# Tuning a nanobody against a trigger factor C-terminal domain protein

The target is a trigger factor C-terminal domain-containing protein from Candidatus Roizmanbacteria: MTDQNLAANNIADEKLLEEFVDRLIKEKNSPYVKDENRNEVKKMLLDDVADAINRKLVAQLTDKQVDELNVLLEKKVADEELNGFFKKNINNLDQIIAQALTDFRAGYLTVSYQPKKDDSDLPPPAPVNK

The starting binder is a nanobody: QVQLVESGGGLVQPGGSLRLSCAASGFTIGKYEFYWVRQAPGKGPEWLSHMSVLGTRIKYTDSVKGRFTISRDNAKNTLYLQMNSLKPDDTAVYYCVAGNAANLSIKYWGQGTQVTVSS

Co-folded model of the target and the binder:
């Protein structure tokens, strides 16, 4: 059983994200990823990719559009309705998703970036920009 | 002007409860991911909880899982930490932090509120 309240919102195709993550794990070839923990690593990476995509989507929104998004979130609408909201309000959606995946890949392939076993060991965020 | 202001700290007996608030001004909390962080005397910072930008993925460190609950109220532009079953080891300054975990950037850091758990 996962610690998530709801399934992670995924605007991108689920099969494509799974293939992306599978390729990423194989390309990294990390000594910390073993047969017995690979499914856990894959699940953590899929969740992290979804969060990375969602952050870039929300960054495209105006303050008024964020207010509208908040109403949908408080109503706990289905993922399809959330995805429709983003598709309606964001130009160049496919390009933004591709950039999120490109950035995620670059970060993951860096030797110092590794998925945690669970979220109890969250890394500190980067320093605050004024 | 942008700021995060924590409140709700204080002195509480072991086993007690406190609810911390983190009021944001100058920006909407719906655009950010949030953390609660504490720092006990003589120790480094301990990252307690994370809430994703949509508020739908929530994580806790093992030491507080089951006892602490992060939540937010978008209409009040405020983040909360409900702390139950408090122990002396929970004594610390508690901070709310706005940023995003995917690129590890911190945007805003609160001023902190003191929580003391003592007989």
């Amino acid at each position: 059983m996962t610690d998530q309240n709801l399934a992670a919102n995924n605007i991108a195709d689920e099969k494509l994200l799974e293939e992306f993550v599978d390729r990423l794990i194989k390309e990294k070839n990390s000594p910390y990823v073993k047969d017995e923990n690979r499914n856990e690593v894959k699940k953590m990476l899929l969740d992290d990719v979804a969060d990375a995509i969602n952050r870039k989507l929300v960054a495209q929104l105006t303050d008024k559009q964020v207010d509208e998004l908040n109403v949908l979130l408080e109503k706990k609408v289905a993922d399809e309705e959330l995805n429709g909201f983003f598709k309606k309000n964001i130009n160049n959606l496919d390009q933004i998703i591709a950039q999120a995946l490109t950035d995620f890949r670059a970060g993951y392939l860096t030797v110092s970036y590794q998925p945690k076993k669970d979220d109890s060991d969250l890394p500190p965020p980067a320093p605050v920009n004024k | 002007q942008v700021q995060l202001v924590e409140s709700g700290g204080g002195l509480v007996q072991p086993g007690g409860s406190l609810r911390l608030s983190c009021a944001a001004s100058g920006f909407t909390i719906g655009k950010y991911e949030f953390y609660w962080v504490r720092q006990a005397p003589g120790k480094g910072p301990e990252w307690l909880s994370h809430m994703s930008v949509l508020g739908t993925r929530i994580k806790y460190t093992d030491s507080v899982k089951g006892r602490f609950t992060i939540s937010r109220d978008n209409a009040k532009n405020t983040l909360y930490l409900q702390m139950n079953s408090l122990k002396p080891d929970d004594t610390a300054v508690y901070y709310c932090v706005a940023g995003n975990a995917a690129n590890l950037s911190i945007k805003y850091w609160g001023q902190g509120t003191q929580v003391t758990v003592s007989s």

The target site combines a helical surface, including Asp47, Asp48, Asp51, Arg55, Val58 and Leu73, with loop residues around Asp118 to Pro125. Numbering is sequential along each chain, not an antibody scheme. Every structure and binding effect here is computed, not measured. Each round mutates the baseline, meaning the best binder so far.

## CDR2, CDR3 and the target's helices

Round 1 combines Arg57→Lys, Ala102→Ile and Leu104→Met. Arg57 forms salt bridges with target Asp47, Asp48 and Asp51, Ala102 has no steady partner, and Leu104 rests on target Pro123. The predicted effect on binding is negative. Lys57 misses Asp48, Met104 loses Pro123, and Ile102 only grazes the target. Arginine's broad guanidinium may span the acidic cluster better, though no mutation is isolated here.

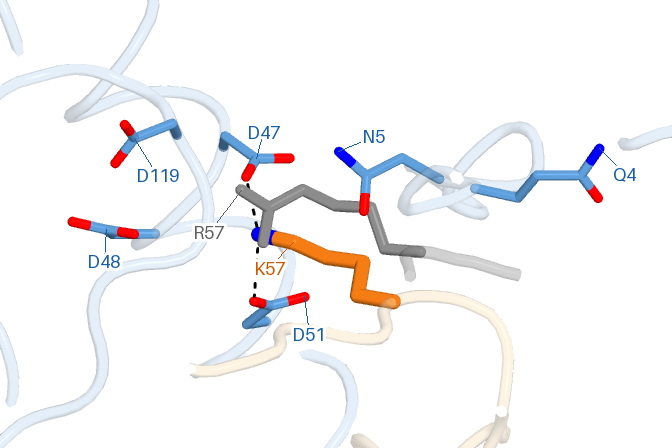
Arg57→Lys beside target Asp47, Asp48 and Asp51, with the old side chain gray, the new one orange and target residues blue. The close-ups each come from a single predicted structure, whose polar contacts are dashed; a bond that most other predictions lack is treated as absent in the text.

Round 2 tries Leu54→Gly, Leu104→Gly and Tyr108→Phe. Leu54 lies against target Asn54 and Leu73, Leu104 against Pro123, and Tyr108 has no lasting contact. Modeling suggests the binder loses much of its affinity. No reliable pose emerges, plausibly because two packing side chains vanish at once.

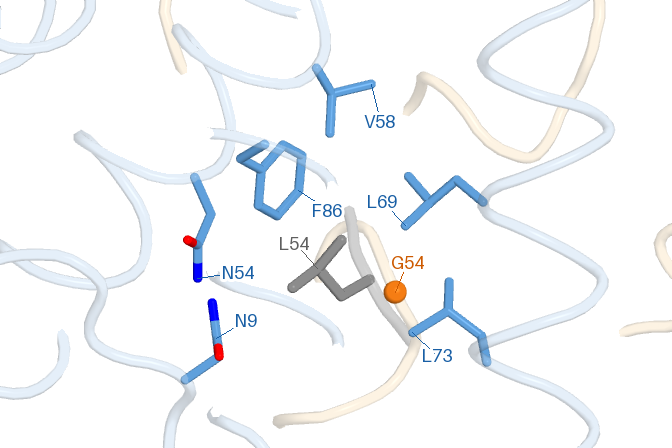
Leu54→Gly overlaid on the baseline pose, near target Asn54, Val58 and Leu73.

Round 3 brings Leu54→Ile, Ile58→Lys and Ile106→Arg. Leu54 has the same partners, Ile58 brushes target Asn5, and Ile106 makes no steady contact. The trio may render the binder more potent in the model, and it becomes the baseline. Ile54 keeps leucine's partners, while neither new cation engages the target steadily. The pose shifts: binder Thr28 hydrogen-bonds to target Asp63 and binder Lys59 pairs with Asp51, while Arg57 gives up Asp48. Extra positive charge might suit this acidic site, but the credit is shared.

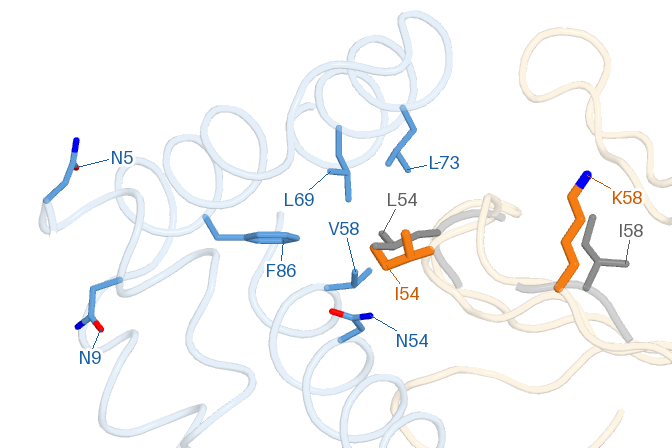
Leu54→Ile and Ile58→Lys with target Asn5, Asn54, Val58 and Leu73.

## CDR1 and CDR2 across the site

Round 4 tests Gly30→Ser, Tyr35→Lys and Gly55→Ser. Gly30 skims target Val58, Val66 and Asn70, Tyr35 now lacks a steady partner, and Gly55 skims Leu73. The computed effect on binding is negative. Ser30 hydrogen-bonds to target Asp67 and Lys35 pairs with Asp119, but binder Glu33 and Val53 stop packing against target Arg55. The new polar contacts may not repay that loss.

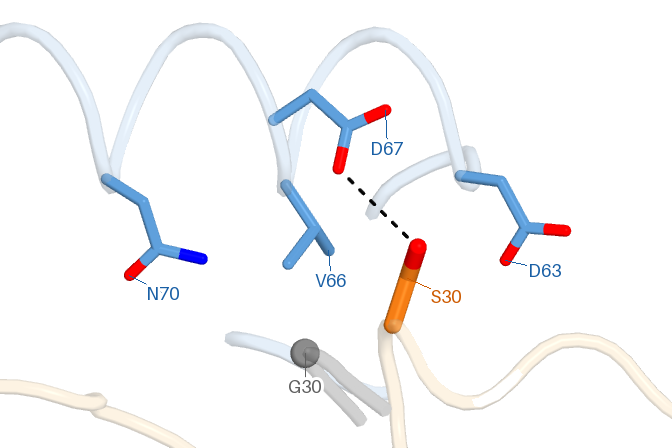
Gly30→Ser near target Asp63, Val66, Asp67 and Asn70.

Round 5 makes His50→Phe, Gly55→Phe and Lys59→Arg. His50 and Gly55 lightly touch target Asp51 and Leu73, respectively, and Lys59 bridges Asp48 and Asp51. Modeling suggests a large loss of affinity. Phe50 reaches target Pro123, Phe55 meets Leu73, and Arg59 keeps both salt bridges. However, binder Arg57 and Arg72 lose hydrogen bonds to the target's Asp47 backbone and Asn70, respectively. The added bulk may push the binder into a poorer fit.

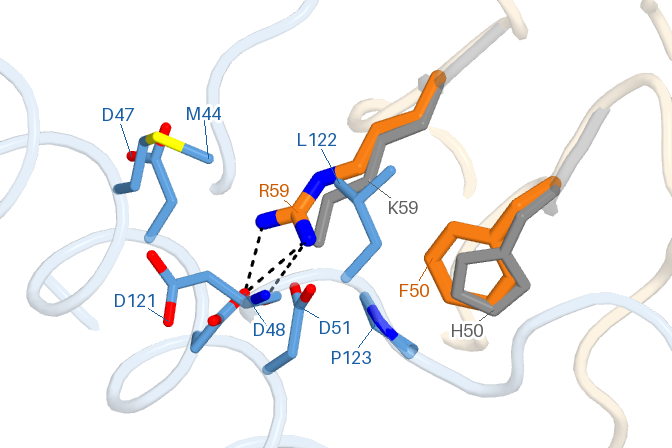
Lys59→Arg and His50→Phe near target Asp48, Asp51 and Pro123, with the old binder overlaid on the new pose.

Round 6 pairs the reversion Ile54→Leu with Lys107→Leu. Ile54 sits against target Asn54 and Leu73, and Lys107 just reaches Asp121. The pair is predicted to make the binder more potent, and both carry forward. Leu54 keeps the same partners and Leu107 has no steady ones. Binder Lys31 regains target Val58 and Arg57 packs against Asp47 and Asp51, although some polar contacts go. Leucine may fit this patch better, but Leu107 could also contribute.

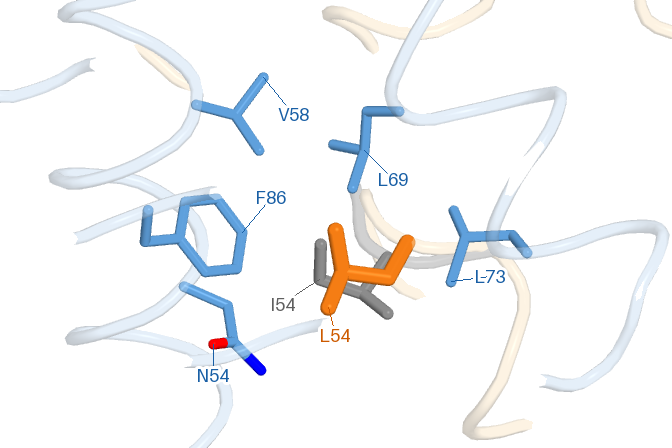
Ile54→Leu among target Asn54, Val58, Leu69 and Leu73.

Round 7 combines Tyr35→Pro, His50→Phe and Leu104→Phe. Neither Tyr35 nor His50 holds a steady contact, while Leu104 now leans on target Arg55. The predicted effect is strongly negative. Phe50 again finds target Pro123, Pro35 has no partner, and Phe104 leaves Arg55 to graze Pro123. Losing that packing may matter, and proline could disturb the strand at position 35.

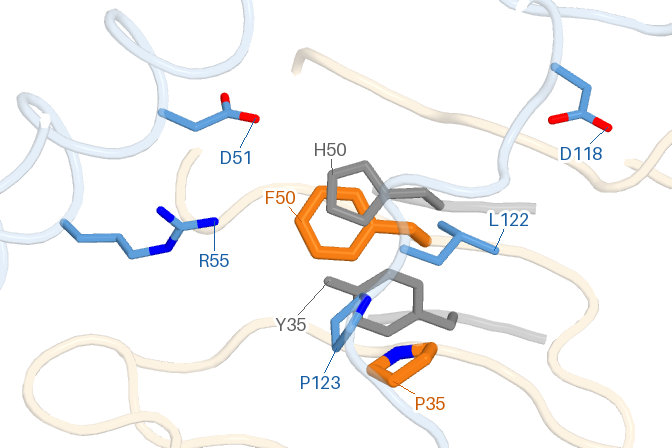
His50→Phe and Tyr35→Pro with target Asp51, Arg55 and Pro123.

Round 8 is Thr28→Ile alone, at a CDR1 residue that brushes target Asp63, Val66 and Asp67. Modeling suggests the binder retains about the same affinity, and the baseline stays. Ile28 packs against Asp63 and Val66, but binder Lys31 slips off target Val58, so the changes may cancel.

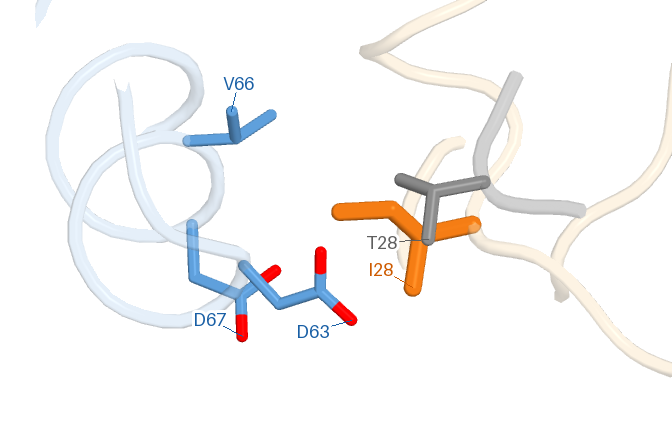
Thr28→Ile beside target Asp63, Val66 and Asp67.

Round 9 tries Gly30→Ala, Leu54→Ser and Lys59→Arg. Gly30 skims target Val58, Val66 and Asn70, Leu54 covers Asn54 and Leu73, and Lys59 pairs with Asp48. These mutations may leave the binder far less potent, according to the model. There is no trustworthy pose to inspect. A small, polar serine is a plausible culprit beside target Leu73, though Arg59 also features in round 5's drop.

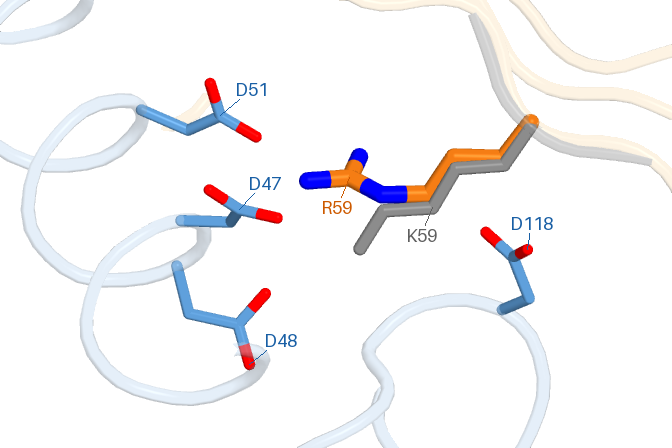
Lys59→Arg overlaid on the baseline pose, near target Asp47, Asp48 and Asp51.

## Around target Arg55 and Pro123

Round 10 tests only Leu104→Val, at the CDR3 residue resting on target Arg55. The computed effect on binding is strongly negative. Val104 still touches Arg55, but the pose moves, bringing binder Glu33 near the like-charged target Asp51 and costing Arg57 its packing there. Leucine's reach and shape probably help set the binding angle, consistent with the predicted losses in rounds carrying Met, Gly or Phe here.

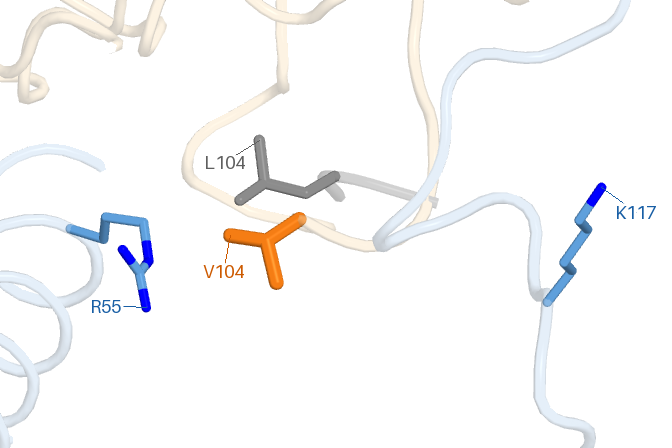
Leu104→Val with target Arg55 and Lys117.

Round 11 pairs Glu33→Gln with Leu54→Ile. Glu33 packs against target Arg55 and forms a salt bridge with it, while Leu54 contacts Asn54 and Leu73. Modeling suggests affinity falls sharply. Neutral Gln33 hardly reaches Arg55, binder Ala101 lets go of it too, and Ile54 loses Leu73. Since Ile54 is tolerated in round 3, the missing charge is the likelier cause, though it is not tested alone.

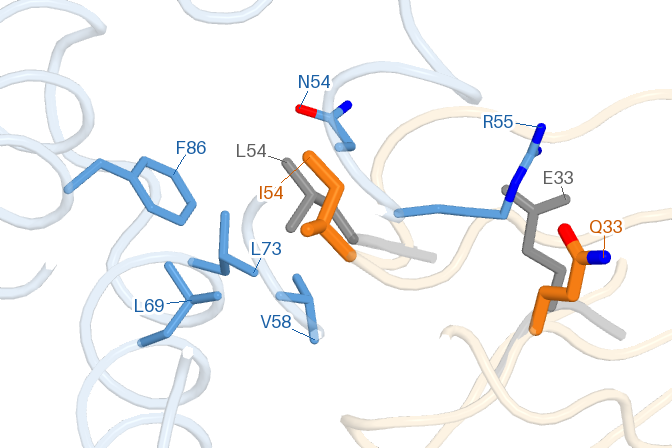
Leu54→Ile and Glu33→Gln near target Asn54, Arg55 and Leu73.

Round 12 makes Leu107→Phe at a CDR3 position with no steady target contact. The mutation is expected to render the binder less potent. Phe107 settles against target Pro123 and the pose shifts, but the contacts do not explain the decline.

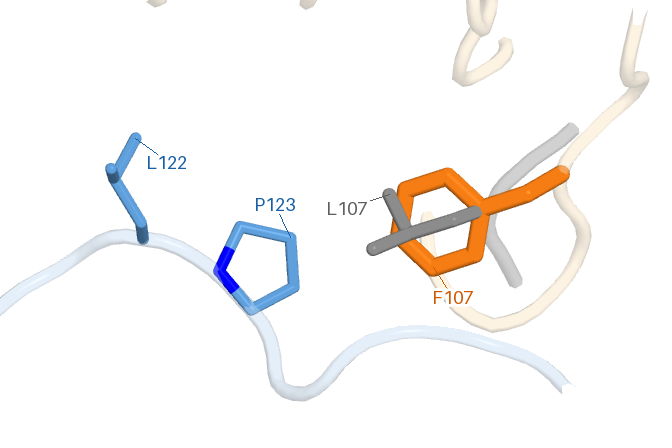
Leu107→Phe beside target Leu122 and Pro123.

## CDR2 beside target Asp51 and Asn54

Round 13 is Ser52→Asn, where the serine only grazes target Asp51. The predicted effect on binding is positive, and this becomes the baseline. Asn52 hydrogen-bonds to Asp51, probably because its longer side chain brings a donor within reach. Binder Arg57 swaps a salt bridge from target Asp47 to Asp48, and Lys31 loses its bridge to Asp63.

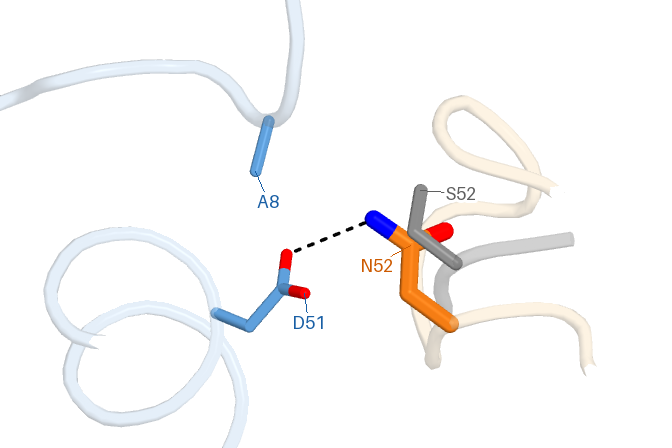
Ser52→Asn with target Ala8 and Asp51.

Round 14 combines Glu33→Asn, Asn52→Arg and Leu54→Val. The old residues respectively pair with target Arg55, hydrogen-bond to Asp51, and pack against Asn54 and Leu73. Modeling suggests a steep loss of affinity. No dependable pose results, perhaps because three contacts are disturbed together.

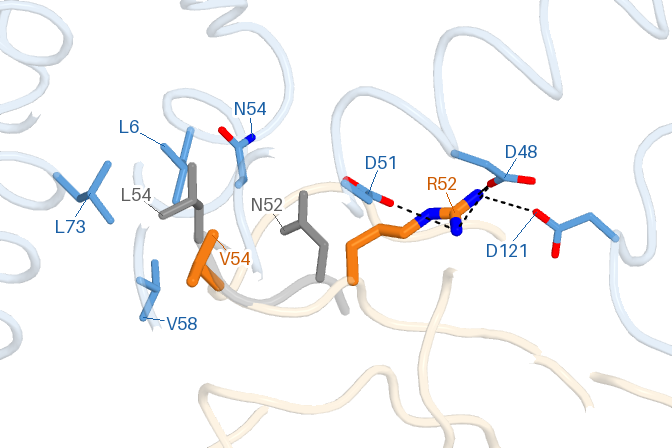
Leu54→Val and Asn52→Arg near target Asp51, Asn54 and Leu73.

Round 15 tries Gly30→Pro, Val53→Phe and Ala102→Lys. Gly30 skims target Val58, Val66 and Asn70, Val53 nestles against Asn54, Arg55 and Val58, and Ala102 brushes Ala59. The set may render the binder much less potent, by prediction. The model finds no convincing pose. Phenylalanine could crowd the target helix and proline could distort CDR1, but the effects cannot be separated.

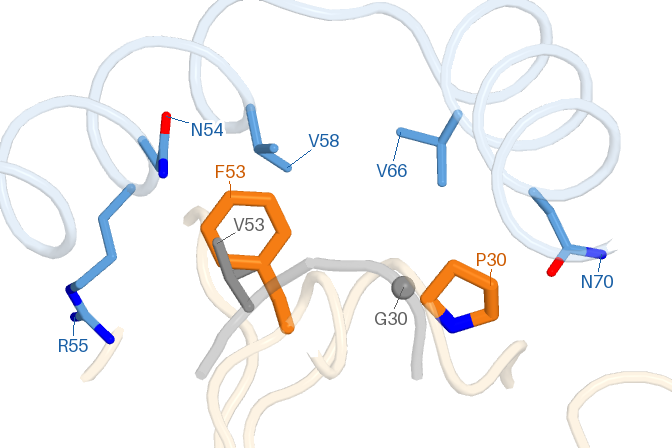
Val53→Phe and Gly30→Pro near target Asn54, Arg55, Val58 and Val66.

## The whole interface

The best design comes from round 13 and carries Ser52→Asn, Ile58→Lys, Ile106→Arg and Lys107→Leu. It is predicted to bind far better than the start, with a confidently modeled interface: QVQLVESGGGLVQPGGSLRLSCAASGFTIGKYEFYWVRQAPGKGPEWLSHMNVLGTRKKYTDSVKGRFTISRDNAKNTLYLQMNSLKPDDTAVYYCVAGNAANLSRLYWGQGTQVTVSS

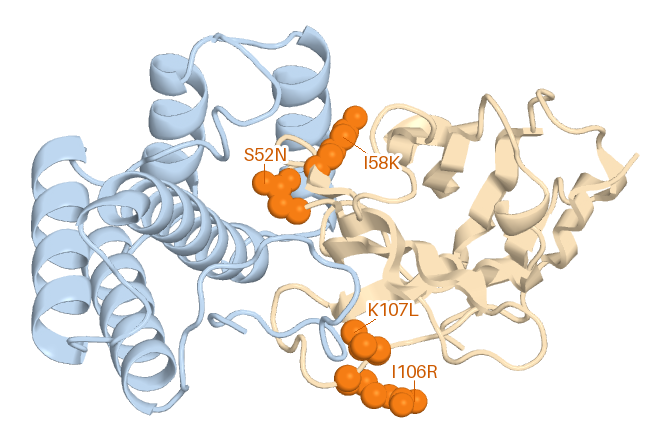
The final complex, with the target pale blue, the binder pale orange and side chains that differ from the start as orange spheres.

The predictions favor a binder that meets the target's acidic cluster with Arg57, bridging Asp48 and Asp51, and Asn52, hydrogen-bonding to Asp51. Target Arg55 is best served by acidic Glu33, with Ala101 and Leu104 packed alongside. Compact Val53 and aliphatic Leu54 suit the neighboring target patch of Asn54, Val58 and Leu73. Binder Lys31, Asn74 and Trp47, never mutated here, add contacts with target Val58 and Val66, Asn70, and Pro124 and Pro125, respectively.

The clearest single-mutation lessons are to prefer asparagine over serine at binder position 52, leucine over valine at 104, and leucine over phenylalanine at 107. The combined rounds argue more tentatively against shrinking Leu54, neutralizing Glu33, adding bulk at 50, 53 or 55, and putting arginine at 59. New contacts alone are a poor guide, since several variants gain them while losing predicted affinity.